# Reading a nanobody interface, one replacement at a time

The target is a helicase associated domain-containing protein from Streptomyces, possibly just one domain of it: MLGNKPLEEPSAAPAAGRAARGRPSKAQQAFQRGLTALAQWVEREGARPVPCGHAEEIAVDGETDPVVVKLGVWISNIRARRDKLTQEQLEALRELGVERA

The starting binder is a 117-residue nanobody: QVQLQESGGGLVEAGGSLRLSCLGSGLIRNFLAVGWFRQAPGKEREFVASIFSNRDRTNYADSVKGRFTISRDNAKNTVYLQMSSLKPEDTAVYYCAGLTPDLDTVWGQGTQVTVSS

Here is the predicted structure of the unmutated complex.
């Protein structure tokens, strides 16, 4: 189930350098939503592998309905693009589930 | 590659207690989360408890809440599962699992826990 899924969600776009403290780009938003969904999965399922077809619903500020994240696909894309993630994205993955200063 | 090794399983009477240990060959704090799972004969492996890199965040399956406690001792590179008030339905092979920064799961070999009535 994992592996060669070609194109996918907006997360395929590499994170462009966003120099300022402005609004997050669509690519940044997609990455953050994937990270939120993964954290929520881990809190509920621990280290259990995410099924490749799994979708996770998350609550997003300003949204009345839950947002659906295709978490299995998101993980596969992250793995396939690991060498292209920014240092900030790599650090965010390592700090999963930690909301500190 | 980091490997996980469980110990502490055994035979115990209902109402008794056991403490399982999960030792990593590398730093356990480098996992994003570590957890315990169990599998009874003929059943799917089910979640028992998890602990995150943030030691204030733990979660438990409803069936074990109030009876089991997961904890981590970074100095001993070990995650523990303290099991109390054991029931025959807790009989299973218990597995330790860690979620790596590469988003893969590493499993231990399992340790048998048998609760006699």
């Amino acid at each position: 189930m994992l592996g060669n899924k070609p194109l996918e969600e907006p997360s395929a776009a590499p994170a462009a350098g966003r120099a300022a403290r402005g609004r997050p780009s669509k690519a940044q938003q997609a990455f953050q939503r994937g990270l939120t969904a993964l954290a929520q999965w881990v809190e509920r399922e621990g280290a259990r592998p995410v099924p490749c077809g799994h979708a996770e619903e998350i609550a997003v500020d300003g949204e009345t309905d839950p947002v659906v994240v295709k978490l299995g696909v998101w993980i596969s894309n992250i793995r396939a693009r690991r060498d292209k993630l920014t240092q900030e994205q790599l650090e965010a993955l390592r700090e999963l589930g930690v909301e500190r200063a | 590659q980091v490997q996980l090794q469980e110990s502490g399983g055994g035979l115990v009477e209902a109402g008794g207690s056991l403490r399982l240990s999960c030792l990593g060959s590398g730093l356990i704090r480098n996992f994003l989360a570590v957890g315990w799972f169990r599998q009874a004969p003929g059943k799917e492996r089910e979640f028992v408890a998890s602990i995150f890199s943030n030691r204030d965040r733990t979660n438990y399956a409803d069936s074990v809440k109030g009876r089991f406690t997961i904890s981590r001792d970074n100095a001993k590179n070990t995650v523990y599962l303290q099991m109390s008030s054991l029931k025959p339905e807790d009989t299973a092979v218990y597995y330790c699992a860690g979620l790596t920064p590469d988003l893969d799961t590493v499993w231990g070999q399992g340790t048998q826990v048998t609760v006699s009535s």

The target site combines helical residues, including L38, V42, E43, I75, I78, R79 and R82, with loop residues G46 to P49, L96 and V98. Numbering runs sequentially along each chain, without an antibody scheme.

All structures and outcomes here are computed, and none has been measured. Each candidate makes one replacement in the reference, the best binder so far.

## 1. L103Y

Q: Give me a call on L103Y in CDR3: keep, cut, or indifferent?

A: Cut; predicted binding worsens sharply. The leucine nestles among target L38, I75, I78 and L93, with a backbone hydrogen bond to target R79. Tyrosine yields no reliable pose, perhaps being too large and polar for this hydrophobic pocket.

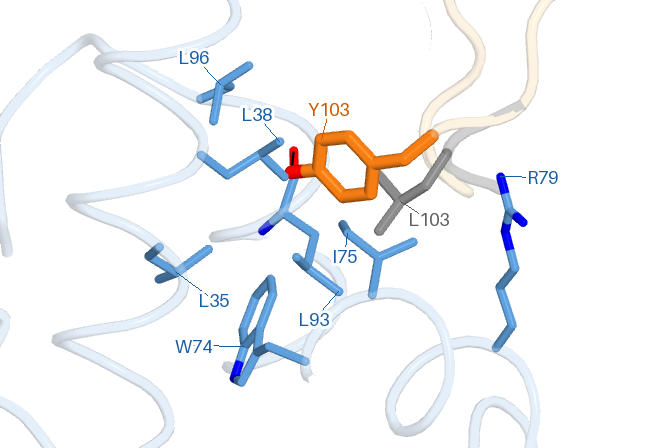
L103Y near target L38, I75 and L93, with the old side chain gray, the new one orange and target residues blue. The close-ups each come from a single predicted structure, whose polar contacts are dashed; the text counts only contacts that most of the models share.

## 2. T105I

Q: How is binding affected by T105I in CDR3?

A: Very negatively, the prediction says. Threonine touches target A47 and P49 and hydrogen-bonds to the A47 backbone. Isoleucine lacks a hydroxyl for such a bond, which may be why this candidate cannot be placed confidently.

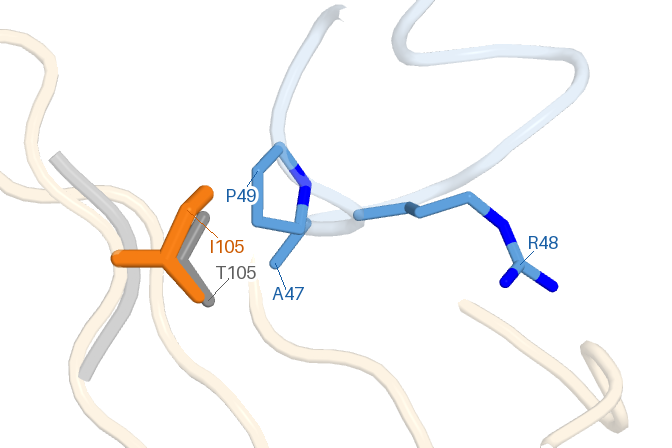
T105I, laid onto the reference pose, beside target A47, R48 and P49.

## 3. N54M

Q: In what direction, if any, would N54M in CDR2 move binding?

A: Steeply downward, as modelled. Asparagine only grazes target V98, yet the longer, nonpolar methionine leaves the pose uncertain. That faint contact does not explain the loss.

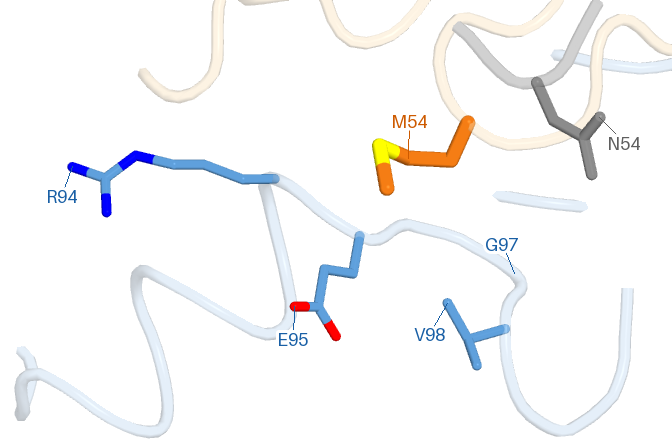
N54M near target R94, E95, G97 and V98.

## 4. D102T

Q: True or false: D102T in CDR3 changes binding very little.

A: False; predicted binding deteriorates. Aspartate forms a salt bridge with target R82 and a backbone hydrogen bond to target R79. Neutral threonine still touches R82 but loses both bonds. New contacts, from binder F47 to target R48 and binder L103 to target W74, apparently cannot compensate.

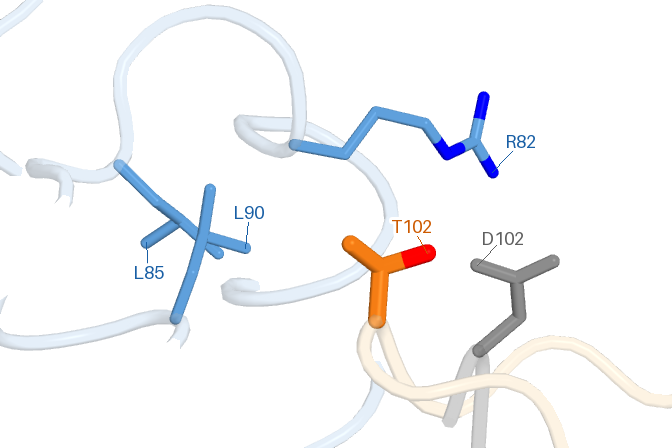
D102T with target R82, L85 and L90.

## 5. F52I

Q: What is your verdict on F52I in CDR2: a help, a hindrance, or neither?

A: A large predicted help. Phenylalanine rests against target V42, whereas isoleucine reaches both V42 and L96. A compact, branched side chain seems to fit this hydrophobic patch better than a flat ring. This candidate becomes the reference.

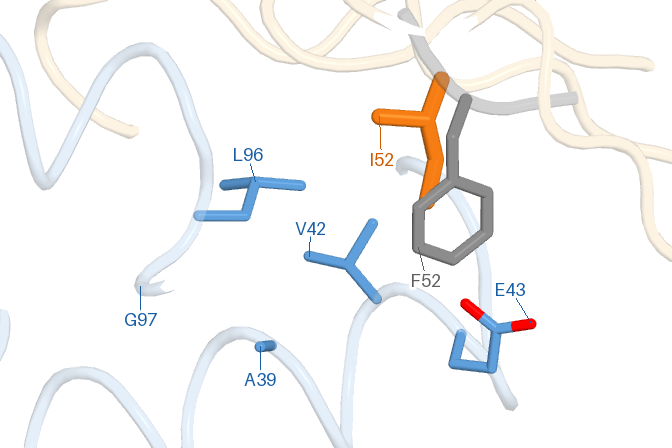
F52I near target V42, E43 and L96.

## 6. D102G

Q: Would you keep D102G in CDR3, cut it, or shrug?

A: Cut it; modelled binding falls a long way. Glycine merely brushes target R79 and R82, losing the hydrogen bond and salt bridge. The binder shifts, and its N59 lets go of target E43. As with threonine, the missing charge is a likely cause, and glycine may also loosen the loop.

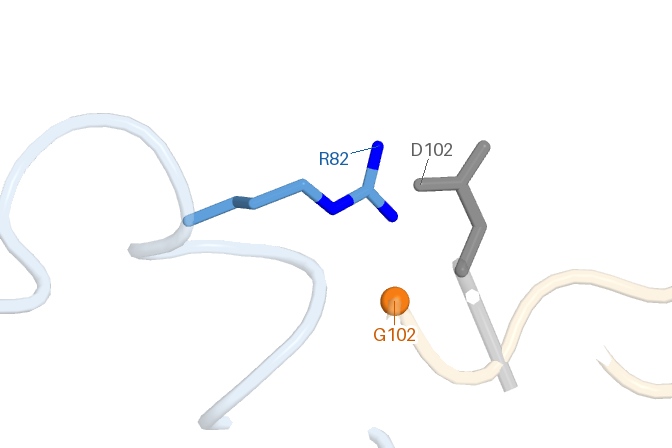
D102G beside target R82.

## 7. N59D

Q: How does N59D in CDR2 affect binding?

A: Negatively, by a wide predicted margin. Asparagine hydrogen-bonds to the backbone of target E43. Aspartate cannot donate such a bond, and its charge may clash with nearby glutamates. It only skims target R44 and R48 in a shifted pose, where binder F47 and L99 lose contacts.

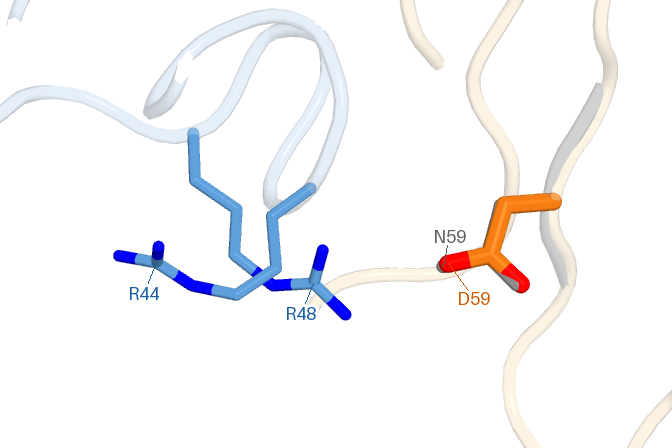
N59D near target R44 and R48, with the old binder laid onto the new pose.

## 8. L32K

Q: Which way, if any, does L32K in CDR1 move binding?

A: Far downward in the prediction. Lysine keeps leucine's contact with target L96 and adds a hydrogen bond to the target L93 backbone. However, binder L103 loses its bond to target R79, and binder F47 leaves target E45. Charge may sit poorly at this hydrophobic edge.

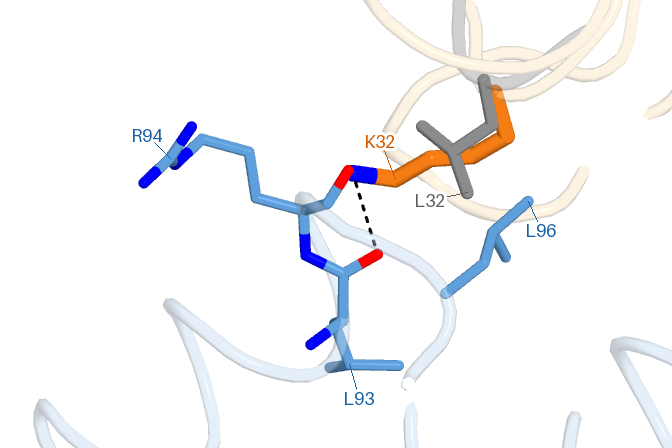
L32K beside target L93, R94 and L96.

## 9. N59K

Q: True or false: N59K in CDR2 leaves binding about the same.

A: False; computed binding declines. Lysine preserves the hydrogen bond to the target E43 backbone, though binder F47 loses touch with target E45. Since aspartate also fares worse, this position may prefer a short, neutral donor.

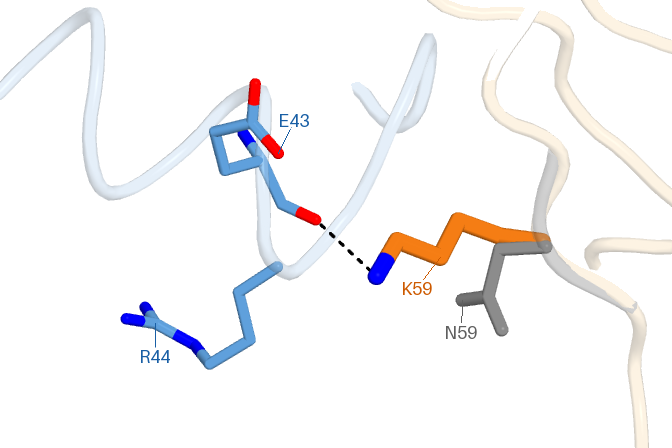
N59K near target E43 and R44, with the old binder laid onto the new pose.

## 10. D104Y

Q: Is D104Y in CDR3 a help, a hindrance, or neither?

A: A help, by prediction. Aspartate's salt bridge with target R79 gives way to tyrosine lying against that arginine, while binder D102 loses its backbone bond to R79. Aromatic rings can pair well with arginine, which may outweigh those losses. The reference now carries F52I and D104Y.

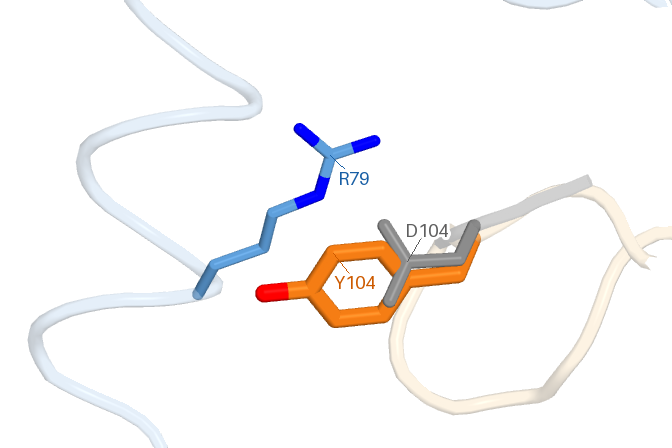
D104Y beside target R79.

## 11. Y104R

Q: Your call on Y104R in CDR3: keep, cut, or indifferent?

A: Cut; predicted binding is much weaker. Arginine touches target R79 just as tyrosine does, but puts one positive charge against another. Repulsion is the plausible cost.

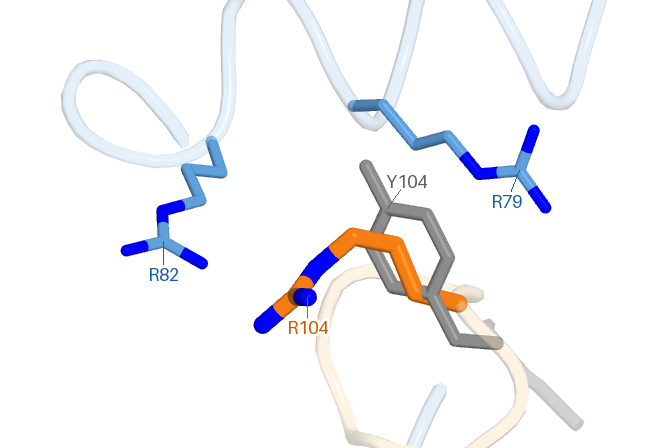
Y104R with target R79 and R82.

## 12. L103Y

Q: How is binding affected by L103Y in the current reference?

A: Again very negatively, as computed. Leucine here contacts target L38, I75 and I78 and retains its backbone bond to R79. Tyrosine once more gives no dependable pose, suggesting that the pocket remains too tight.

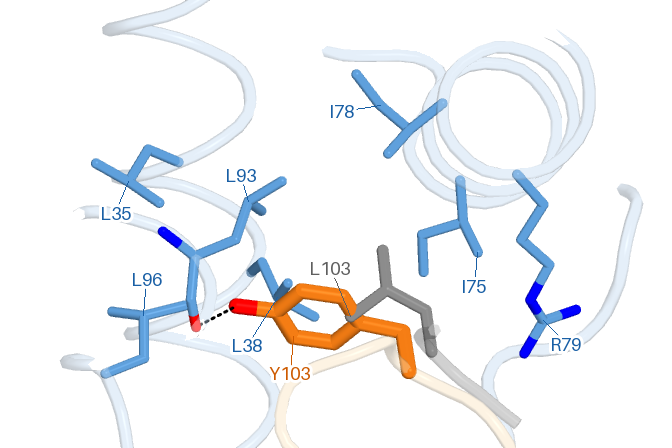
L103Y among target L38, I75, I78 and R79.

## 13. Y104K

Q: In what direction would Y104K in CDR3 move binding, if at all?

A: Sharply downward, in the model. With lysine replacing the ring against target R79, no convincing complex emerges. This echoes the arginine result and suggests that positive charge is unwelcome here.

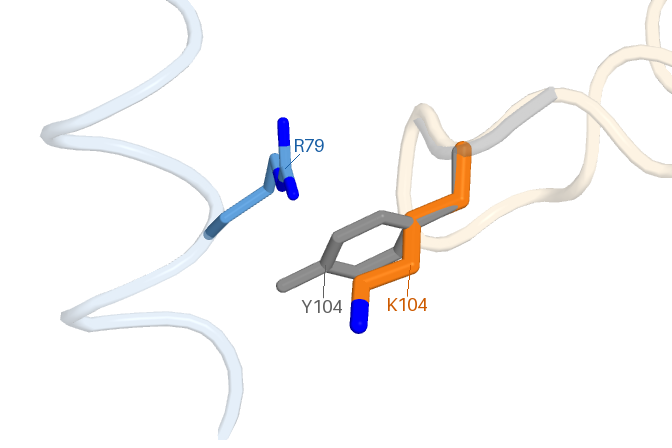
Y104K beside target R79.

## 14. R55V

Q: True or false: R55V in CDR2 makes little difference to binding.

A: False; predicted binding worsens. Valine keeps arginine's contact with target V98 and adds target R100. The contacts do not account for the decline.

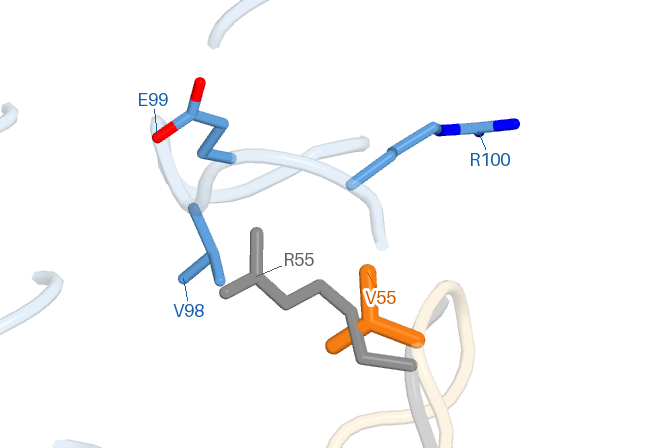
R55V near target V98, E99 and R100.

## 15. L32I

Q: What is your verdict on L32I in CDR1: help, hindrance, or neither?

A: A major predicted hindrance. Leucine lies against target R94 and L96, while isoleucine meets V42, L96 and G97 in a shifted pose. Binder N59 loses its hydrogen bond, and binder L99 leaves target A47. Hydrophobicity alone seems insufficient, so leucine's shape probably matters.

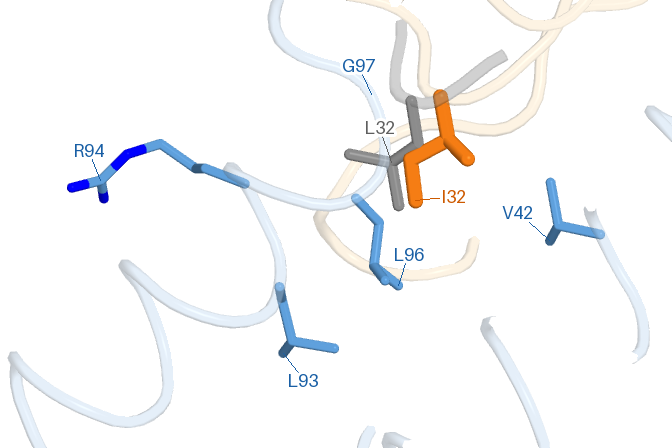
L32I near target V42, R94, L96 and G97.

## 16. L99Y

Q: Keep, cut, or indifferent on L99Y in CDR3?

A: Cut; modelled binding drops. Tyrosine retains leucine's contact with target A47 and extends to target L38 and V42, but binder L103 loses L38. The ring may be crowding a well-seated neighbour.

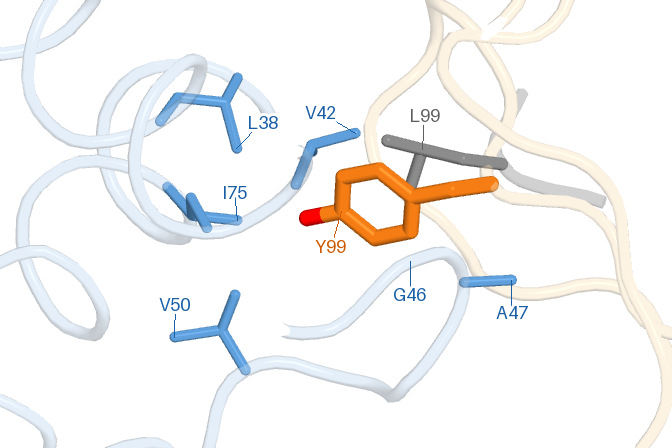
L99Y near target L38, V42 and A47.

## 17. S50F

Q: How does S50F in CDR2 affect binding?

A: Negatively, and the predicted loss is large. Serine sits just within reach of target G46, and phenylalanine leaves no trustworthy pose. There is probably too little room for a ring against this loop.

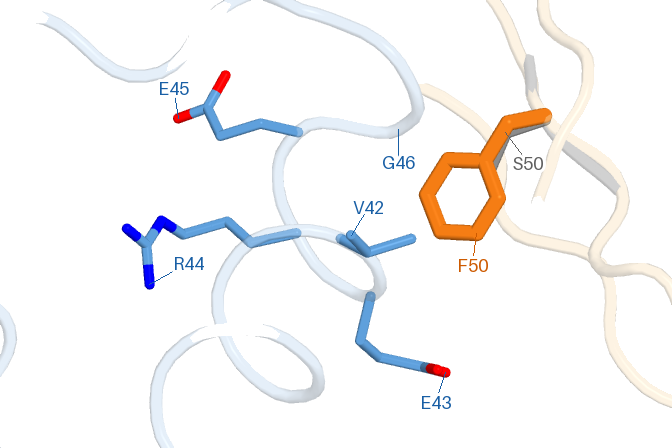
S50F, laid onto the reference pose, beside target V42 to G46.

## The final design

The best design carries F52I and D104Y. It has a confidently modelled interface and is predicted to bind far better than the start.

Its sequence is: QVQLQESGGGLVEAGGSLRLSCLGSGLIRNFLAVGWFRQAPGKEREFVASIISNRDRTNYADSVKGRFTISRDNAKNTVYLQMSSLKPEDTAVYYCAGLTPDLYTVWGQGTQVTVSS

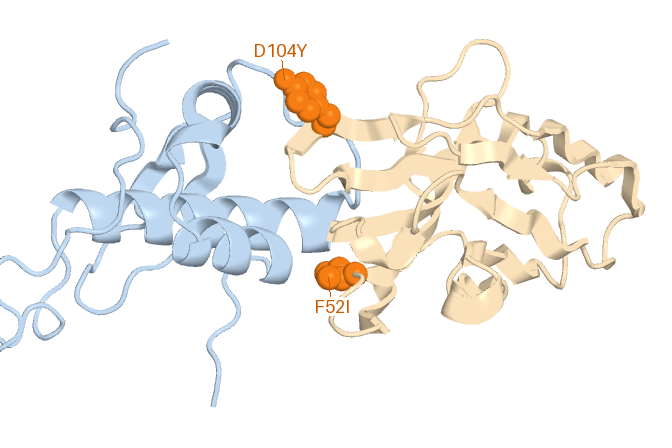
The final complex, with the target pale blue, the binder pale orange and the side chains changed from the start as orange spheres.

## What this target wants

In CDR3, the predictions favor leucine at binder position 103 for the pocket of target L38, I75 and I78. They also favor aspartate at 102 facing target R82, tyrosine at 104 against target R79, and threonine at 105 bonding to the target A47 backbone.

Elsewhere on the binder, they favor isoleucine at 52 against target V42, leucine at 32 against target L96, and asparagine at 59 bonding to the target E43 backbone. Binder N54 and R55 are preferred to the hydrophobic replacements tried. The salt bridge from binder R57 to target E43 and the framework contacts with target E45 to P49 complete the interface, though no replacement tests them directly.

The predictions argue against aromatic bulk at binder positions 50, 99 and 103, positive charge at 32 and 104, either charge at 59, and removing the charge at 102. An added contact is no guarantee of better predicted binding, especially when it disturbs existing ones.